# Nanobody designs against a Streptomyces CdiI immunity protein

The target is a CdiI immunity protein domain-containing protein from Streptomyces, possibly a single domain of it.

Target sequence: MPHLSSDESVRNFFECFLGVEFVDDIDKFRPNIVRRDKRKGDVVRDTPLARHVREALEYLLRERPVTAEQWGQLTHVFFYEEDRLYAYLQDLYDYFYADRKEPPVAPDPEAPPPEKFW

Starting nanobody, numbered sequentially along the chain: QVQLVESGGGLVQTGGSLRLSCAASGRTSSILAMGWFRQAPGKEREFVSSILWKYGATFYANSVKGRFTISRDNAKNTVYLQMNSLKAEDTAVYYCAARTRGGFNIDSPESYQYWGQGTQVTVSS

Backbone model:
Amino acid sequence: MPHLSSDESVRNFFECFLGVEFVDDIDKFRPNIVRRDKRKGDVVRDTPLARHVREALEYLLRERPVTAEQWGQLTHVFFYEEDRLYAYLQDLYDYFYADRKEPPVAPDPEAPPPEKFW
Amino acid sequence: QVQLVESGGGLVQTGGSLRLSCAASGRTSSILAMGWFRQAPGKEREFVSSILWKYGATFYANSVKGRFTISRDNAKNTVYLQMNSLKAEDTAVYYCAARTRGGFNIDSPESYQYWGQGTQVTVSS
């Protein structure tokens, strides 16, 4: 488990995705969170999984307890800057729980680091 | 090591239902996900459905969404596939698979390290 595991909300977030390639499977994961209703459109499911993911994302976005370096070590998705990481996490929250229609866009693994790391 | 044993296959008419089971034994504490693949004669093995072990997130191939339901009983180390509204194109050998390592897409056969022997499902008109 990651060294962040003592924080229950962070641990729950990562455990919800255990065994899922984070970048490539987000659109396949979304149906676990949201169902389509003919009358109401997209509706967030009332399940322990959907509640755990929501609470963990809200905690992450509010408290920002994970650095971009720590995220890279855990996920192998490298944002380099914390503002980019948390912009991605906000897009993920919106894709699951608000109005975003497209999966969030992760960094290109082939892109060079941002200029400020020179 | 993990051993997987499927059961529940058989012959059924179009529109019918079957329930597949897959029991895992051995080093089952290492299981991250279990799922089902199928292979029709002359075709490549294709993803059907999978379920993450701890929190139960589910994944389905587009061809089976709304008709098939995957579930699990973690105490029995068993995964189930409820197949409803069966069609002739569902005819295949169904394989249970277990994933014990991350790093690949959930719907790729390469993501699964252990496989059962397969159980035949035949849907006749």

All structures and binding outcomes here were computed, not measured.

Design 1. Phe59Glu in CDR2 and Ile106Ala in CDR3 together were predicted to diminish binding sharply. In the starting nanobody, Phe59 lay against the target's Val20, Lys28 and Phe29, while Ile106 touched the target's Asp25 and hydrogen-bonded to it through the backbone. The mutant could not be placed reliably. Both mutations removed hydrophobic surface, so either could have been responsible.

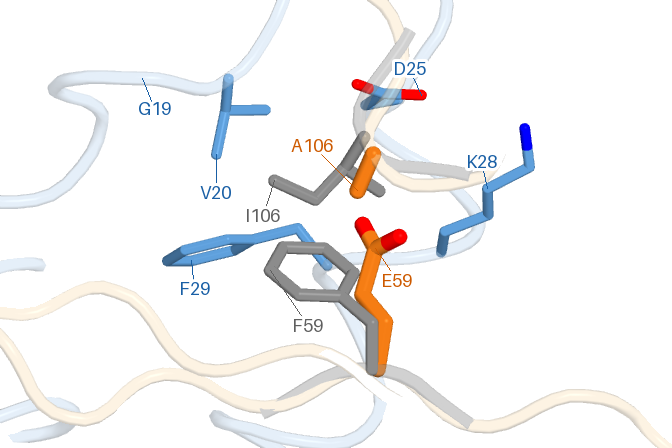
Phe59Glu and Ile106Ala overlaid on the earlier pose near target Val20, Asp25, Lys28 and Phe29, with old side chains gray, new ones orange and target residues blue. In every panel, a dashed line is a polar contact in that particular model; a bond that most other predictions lack is treated as absent in the text.

Design 2. Tyr55His in CDR2 underperformed the starting nanobody in silico by a wide margin. Tyr55 had hydrogen-bonded to the target's Asn12 and rested against Glu15, Cys16 and His52. With histidine, no dependable binding mode emerged, perhaps because the more polar ring suited the surface around Cys16 poorly.

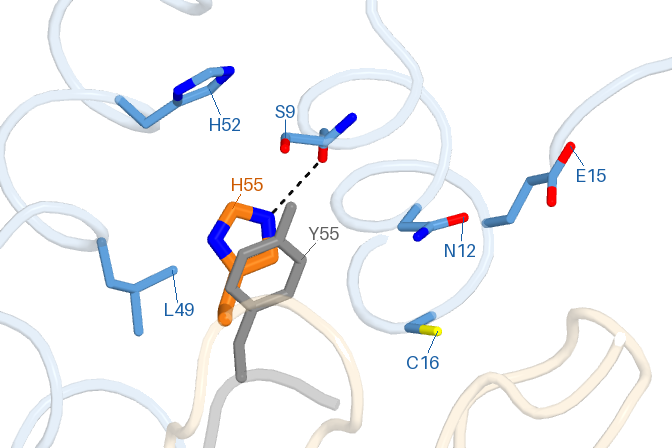
Tyr55His with target Asn12, Glu15, Cys16 and His52.

Design 3. With Asn105Tyr and Ile106Tyr in CDR3, predicted affinity fell steeply. Asn105 had only grazed the target's Glu21, Asp24 and Asp25, and Ile106 had sat directly on Asp25. The new complex was too uncertain to read. Adjacent aromatic rings may have crowded this acidic patch, though their effects could not be separated.

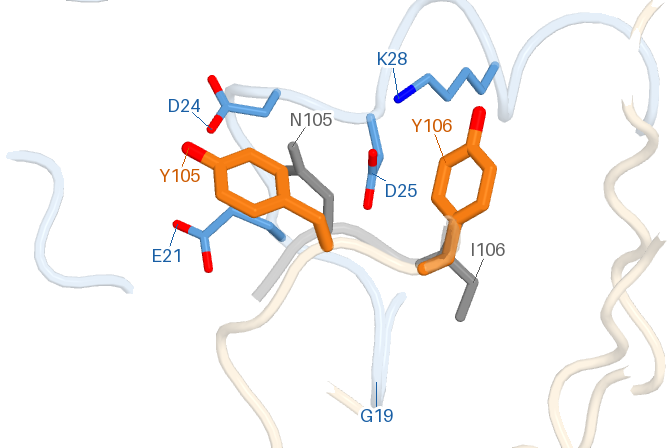
Asn105Tyr and Ile106Tyr overlaid on the earlier pose near target Glu21, Asp24 and Asp25.

Design 4. Tyr55Gly, paired with Asp107Asn in CDR3, came out far behind in the prediction. Glycine left no side chain to cover the target's Cys16, and asparagine lacked the charge behind Asp107's salt bridge to the target's Lys28. No trustworthy pose was found, and either loss might explain that.

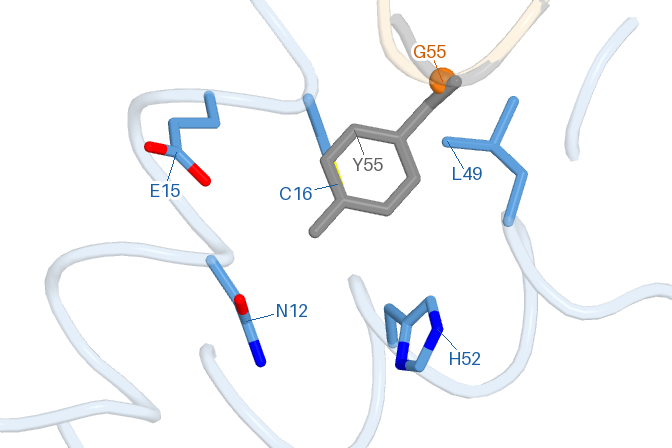
Tyr55Gly overlaid on the earlier pose near target Asn12, Glu15, Cys16 and His52.

Design 5. Leu52Ala in CDR2, again with Asp107Asn, was predicted to diminish binding greatly. Leu52 had made a hydrophobic contact with the target's Val20, which alanine was probably too short to reach. The nanobody's placement became uncertain, but since the charge facing the target's Lys28 was also gone, neither mutation could be singled out.

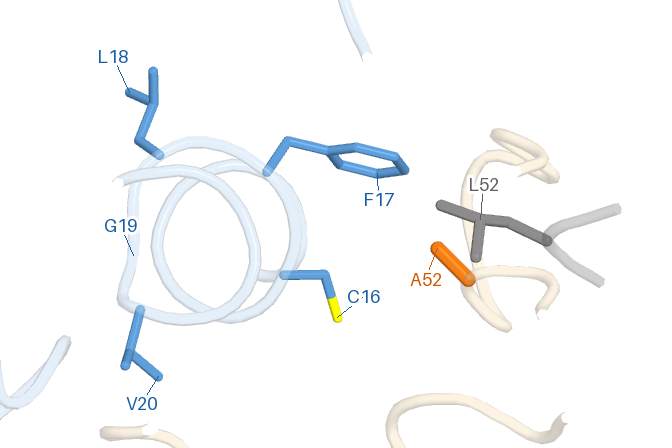
Leu52Ala with target Leu18, Gly19 and Val20.

Design 6. Phe104Lys in CDR3 outperformed the starting nanobody in silico and became the best design so far. Phe104 had only skimmed the target's Glu21 and Asp25. Lysine stayed similarly peripheral, also brushing Val20, and the binder's Ile106 gained contact with that valine. A positive charge plausibly suited the acidic surroundings, although no salt bridge appeared.

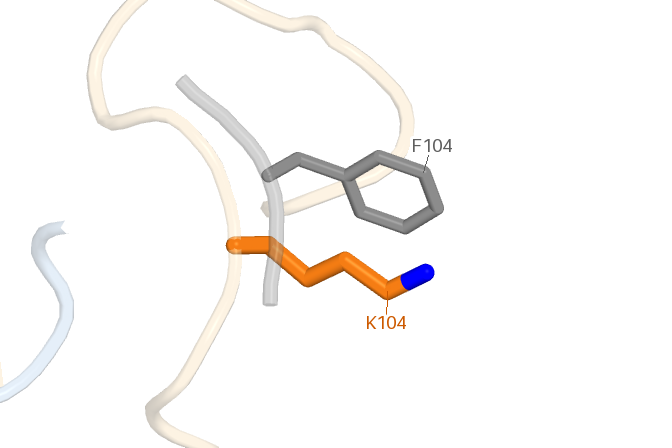
Phe104Lys, with no target residue near enough to be drawn.

Design 7. Predicted affinity fell when Arg99Gly in CDR3 was added to design 6. Arg99 had lain against the target's Gly19 and hydrogen-bonded to its backbone, whereas glycine made no lasting contact. The binder's Leu52, Phe59 and Ile106 also lost touch with the target's Val20, suggesting that the arginine helped seat this whole target loop.

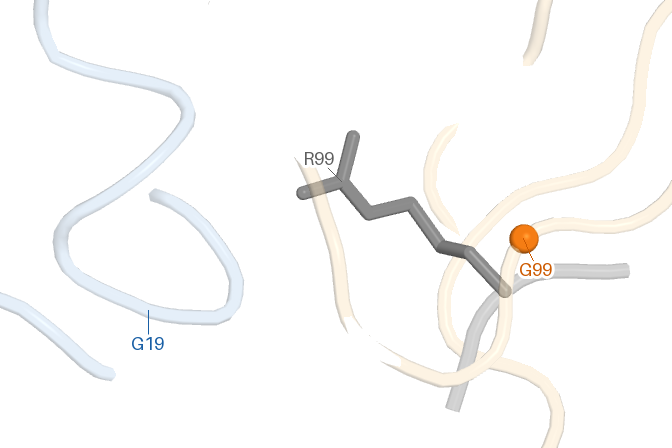
Arg99Gly with target Gly19.

Design 8. Gly56Leu in CDR2 came out far behind design 6 in the prediction and yielded no reliable complex. Gly56 had made no stable contact with the target, so contacts did not explain the result. The CDR2 loop may have needed a backbone shape that glycine adopts easily.

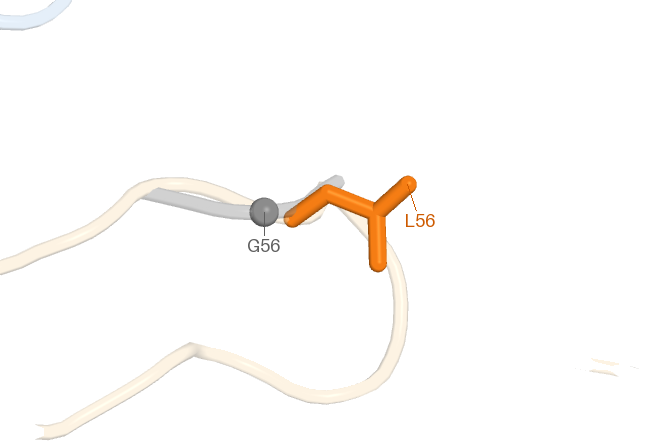
Gly56Leu, with no target residue near enough to be drawn.

Design 9. Phe59Arg alone was predicted to diminish binding severely, leaving the pose unresolved. A flexible cation replaced the ring that had rested on the target's Val20, Phe29 and Lys28. It probably matched the hydrophobic residues poorly and may have been repelled by the lysine.

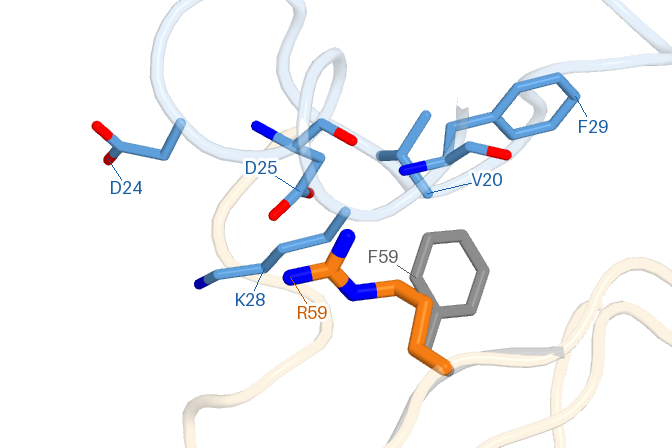
Phe59Arg overlaid on the earlier pose near target Val20, Lys28 and Phe29.

Design 10. Phe59Tyr with Arg99Gln underperformed design 6 heavily in silico. Tyr59 kept the contacts with the target's Lys28 and Phe29 but not Val20, and Gln99 lost the hydrogen bond to Gly19, merely brushing Leu18. The binder's Leu52 and Ile106 also came away from Val20, and Ile106 no longer rested on Asp25. The loosening resembled design 7, so the tyrosine was not necessarily the cause.

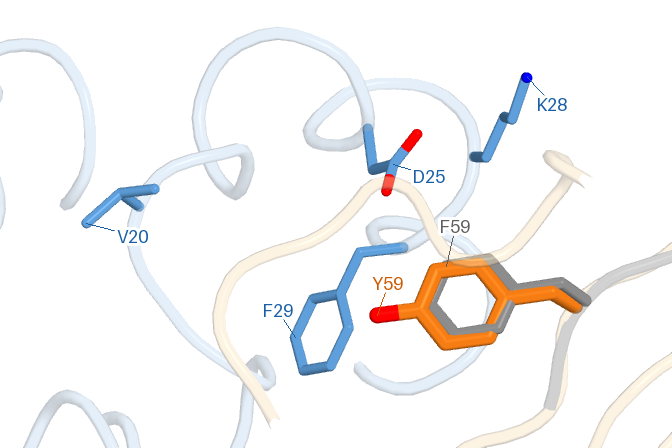
Phe59Tyr with target Val20, Asp25, Lys28 and Phe29.

Design 11. Predicted affinity rose with Asn105Ser, and this replaced design 6 as the best design so far. Where asparagine had made only glancing contacts, serine settled against the target's Asp24 and hydrogen-bonded to Asp25 and Lys28. The target's Glu21 gained a salt bridge from Arg99 and a hydrogen bond from the Gly103 backbone. The smaller side chain apparently let CDR3 fit more closely, outweighing the loss of the binder's Lys54 salt bridge to Glu15 and its Ile106 contact with Val20.

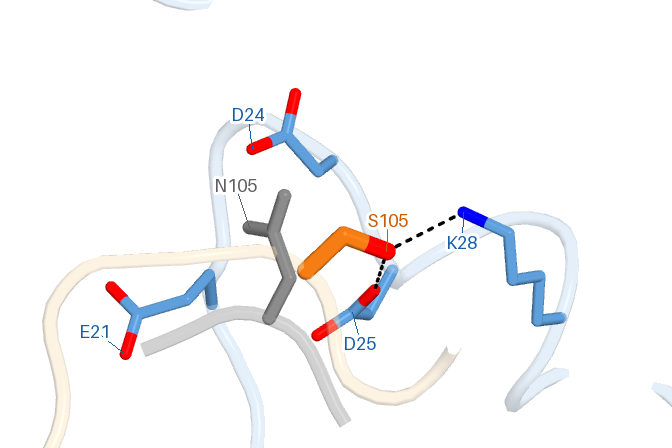
Asn105Ser with target Glu21, Asp24, Asp25 and Lys28.

Design 12. Gly103Leu in CDR3 came out behind design 11 in the prediction. The backbone hydrogen bond to the target's Glu21 disappeared, and leucine only skimmed Leu18 and Gly19. The binder's Arg99 lost its salt bridge to Glu21 and Leu32 left Gly19, although Lys54 regained Glu15. A bulky side chain probably disturbed the fit of CDR3 around Glu21.

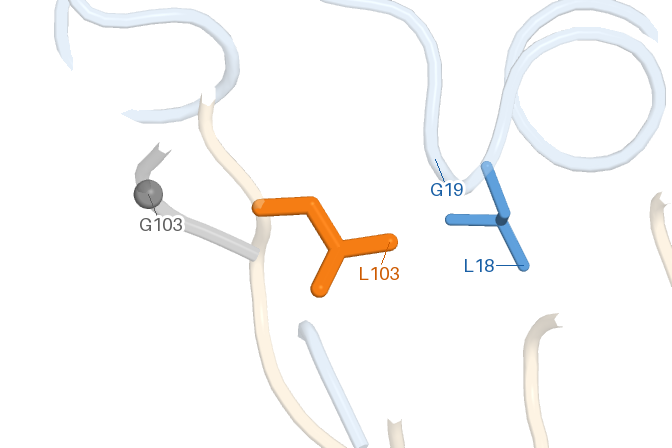
Gly103Leu near target Leu18 and Gly19, with the earlier binder overlaid on the new pose.

Design 13. Phe59Gln sent predicted affinity far below that of design 11, with no convincing pose. Glutamine, though uncharged, could not stand in for the ring against the target's Val20, Lys28 and Phe29. Alongside Phe59Arg, this pointed to a need for hydrophobic, probably aromatic, surface here.

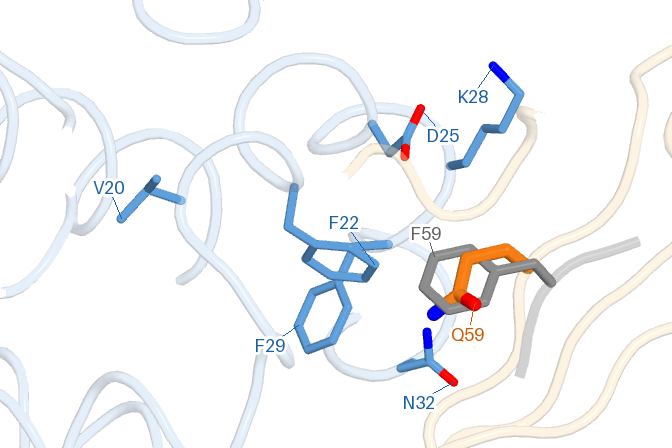
Phe59Gln with target Val20, Lys28 and Phe29.

Design 14. Ala57Leu in CDR2 was predicted to diminish binding markedly. Alanine's methyl group had sat against the target's helical Phe29, and with leucine the complex could not be modelled with confidence. There was probably no room for a larger side chain.

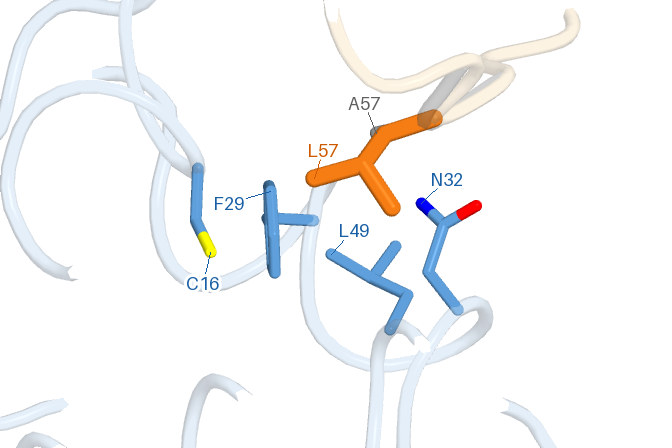
Ala57Leu overlaid on the earlier pose near target Cys16, Phe29, Asn32 and Leu49.

Design 15. Leu32Asn in CDR1 and Gly102Asp in CDR3 together fell far behind design 11 in the prediction. Leu32 had touched the target's Met1, Leu18 and Gly19, but asparagine held no contact. Gly102 had grazed the target's Glu21, while aspartate grazed Leu18 instead. The binder's Arg99 and Gly103 lost their bonds to Glu21, and Leu52 left Gly19. Lost hydrophobic contact and repulsion from Glu21 were both plausible causes.

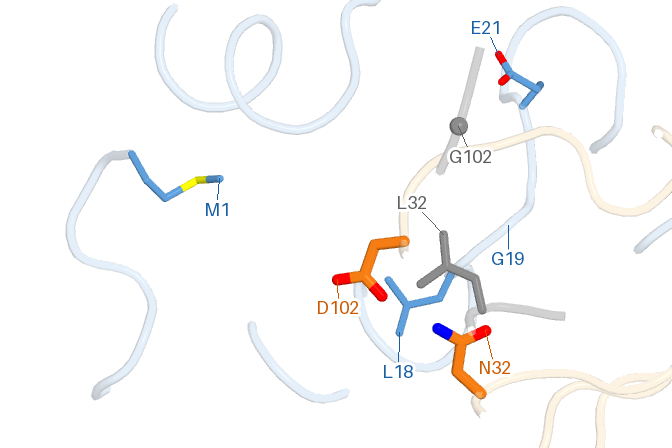
Leu32Asn and Gly102Asp with target Met1, Leu18, Gly19 and Glu21.

Design 16. Leu32Ile with Tyr55Val was predicted to boost binding over design 11, making this the best design so far. Ile32 kept the target's Leu18 and Gly19 but not Met1. Val55 gave up tyrosine's contacts with Glu15 and His52, kept Cys16 and reached Leu49. Elsewhere, the binder's Leu52 left Phe17, Phe59 left Val20, and Asp107 came near the like-charged Asp25. Valine's compact nonpolar surface may have suited Cys16 and Leu49, but neither mutation was tested alone.

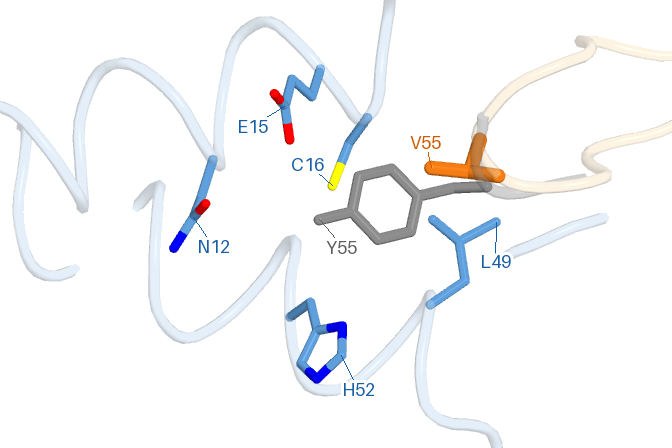
Tyr55Val with target Glu15, Cys16, Leu49 and His52.

Design 17. Leu52Phe underperformed design 16 in silico by a large margin. Leucine had fitted against the target's Gly19 and Val20, whereas phenylalanine found no stable contact. The binder's Ile32 also lost Leu18 and Gly19, and Ala57 lost Asn32, suggesting that the ring was too large and displaced its neighbors.

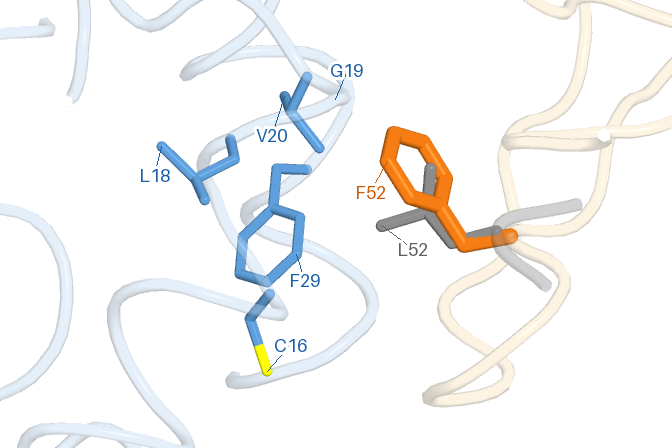
Leu52Phe with target Leu18, Gly19 and Val20.

Design 16 was the best overall, carrying Leu32Ile, Tyr55Val, Phe104Lys and Asn105Ser. It came out far ahead of the starting nanobody in the prediction, with a confidently modelled interface.

Final sequence: QVQLVESGGGLVQTGGSLRLSCAASGRTSSIIAMGWFRQAPGKEREFVSSILWKVGATFYANSVKGRFTISRDNAKNTVYLQMNSLKAEDTAVYYCAARTRGGKSIDSPESYQYWGQGTQVTVSS

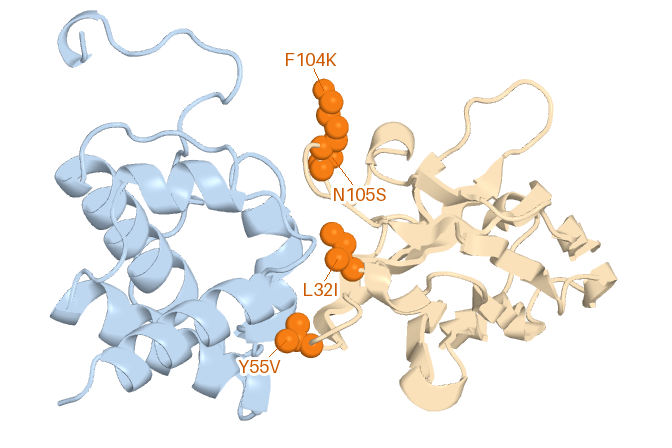
The final complex, with the target pale blue, the binder pale orange and the mutated side chains as orange spheres.

Against this target, the predictions favored closely fitted hydrophobic side chains in CDR1 and CDR2. Binder Ile32 and Leu52 covered the target's Leu18 to Val20 loop, Val55 met Cys16 and Leu49, and Phe59 lay on Lys28 and Phe29. Position 57 suited a small residue against Phe29 and Asn32, next to the Thr58 backbone hydrogen bond to Asn32.

In CDR3, they favored a polar fit to the acidic patch. Arg99 bonded to the target's Gly19 backbone and Glu21, the Gly103 backbone also held Glu21, and Lys104 sat nearby. A small Ser105 rested on Asp24, though its hydrogen bonds did not persist in the final model. Ile106 held Asp25 and Asp107 paired with Lys28, but neither was mutated alone.

The predictions argued against extra bulk at binder positions 52, 56, 57 and 103, polar or charged replacements for Phe59, histidine at 55, and removal of Arg99.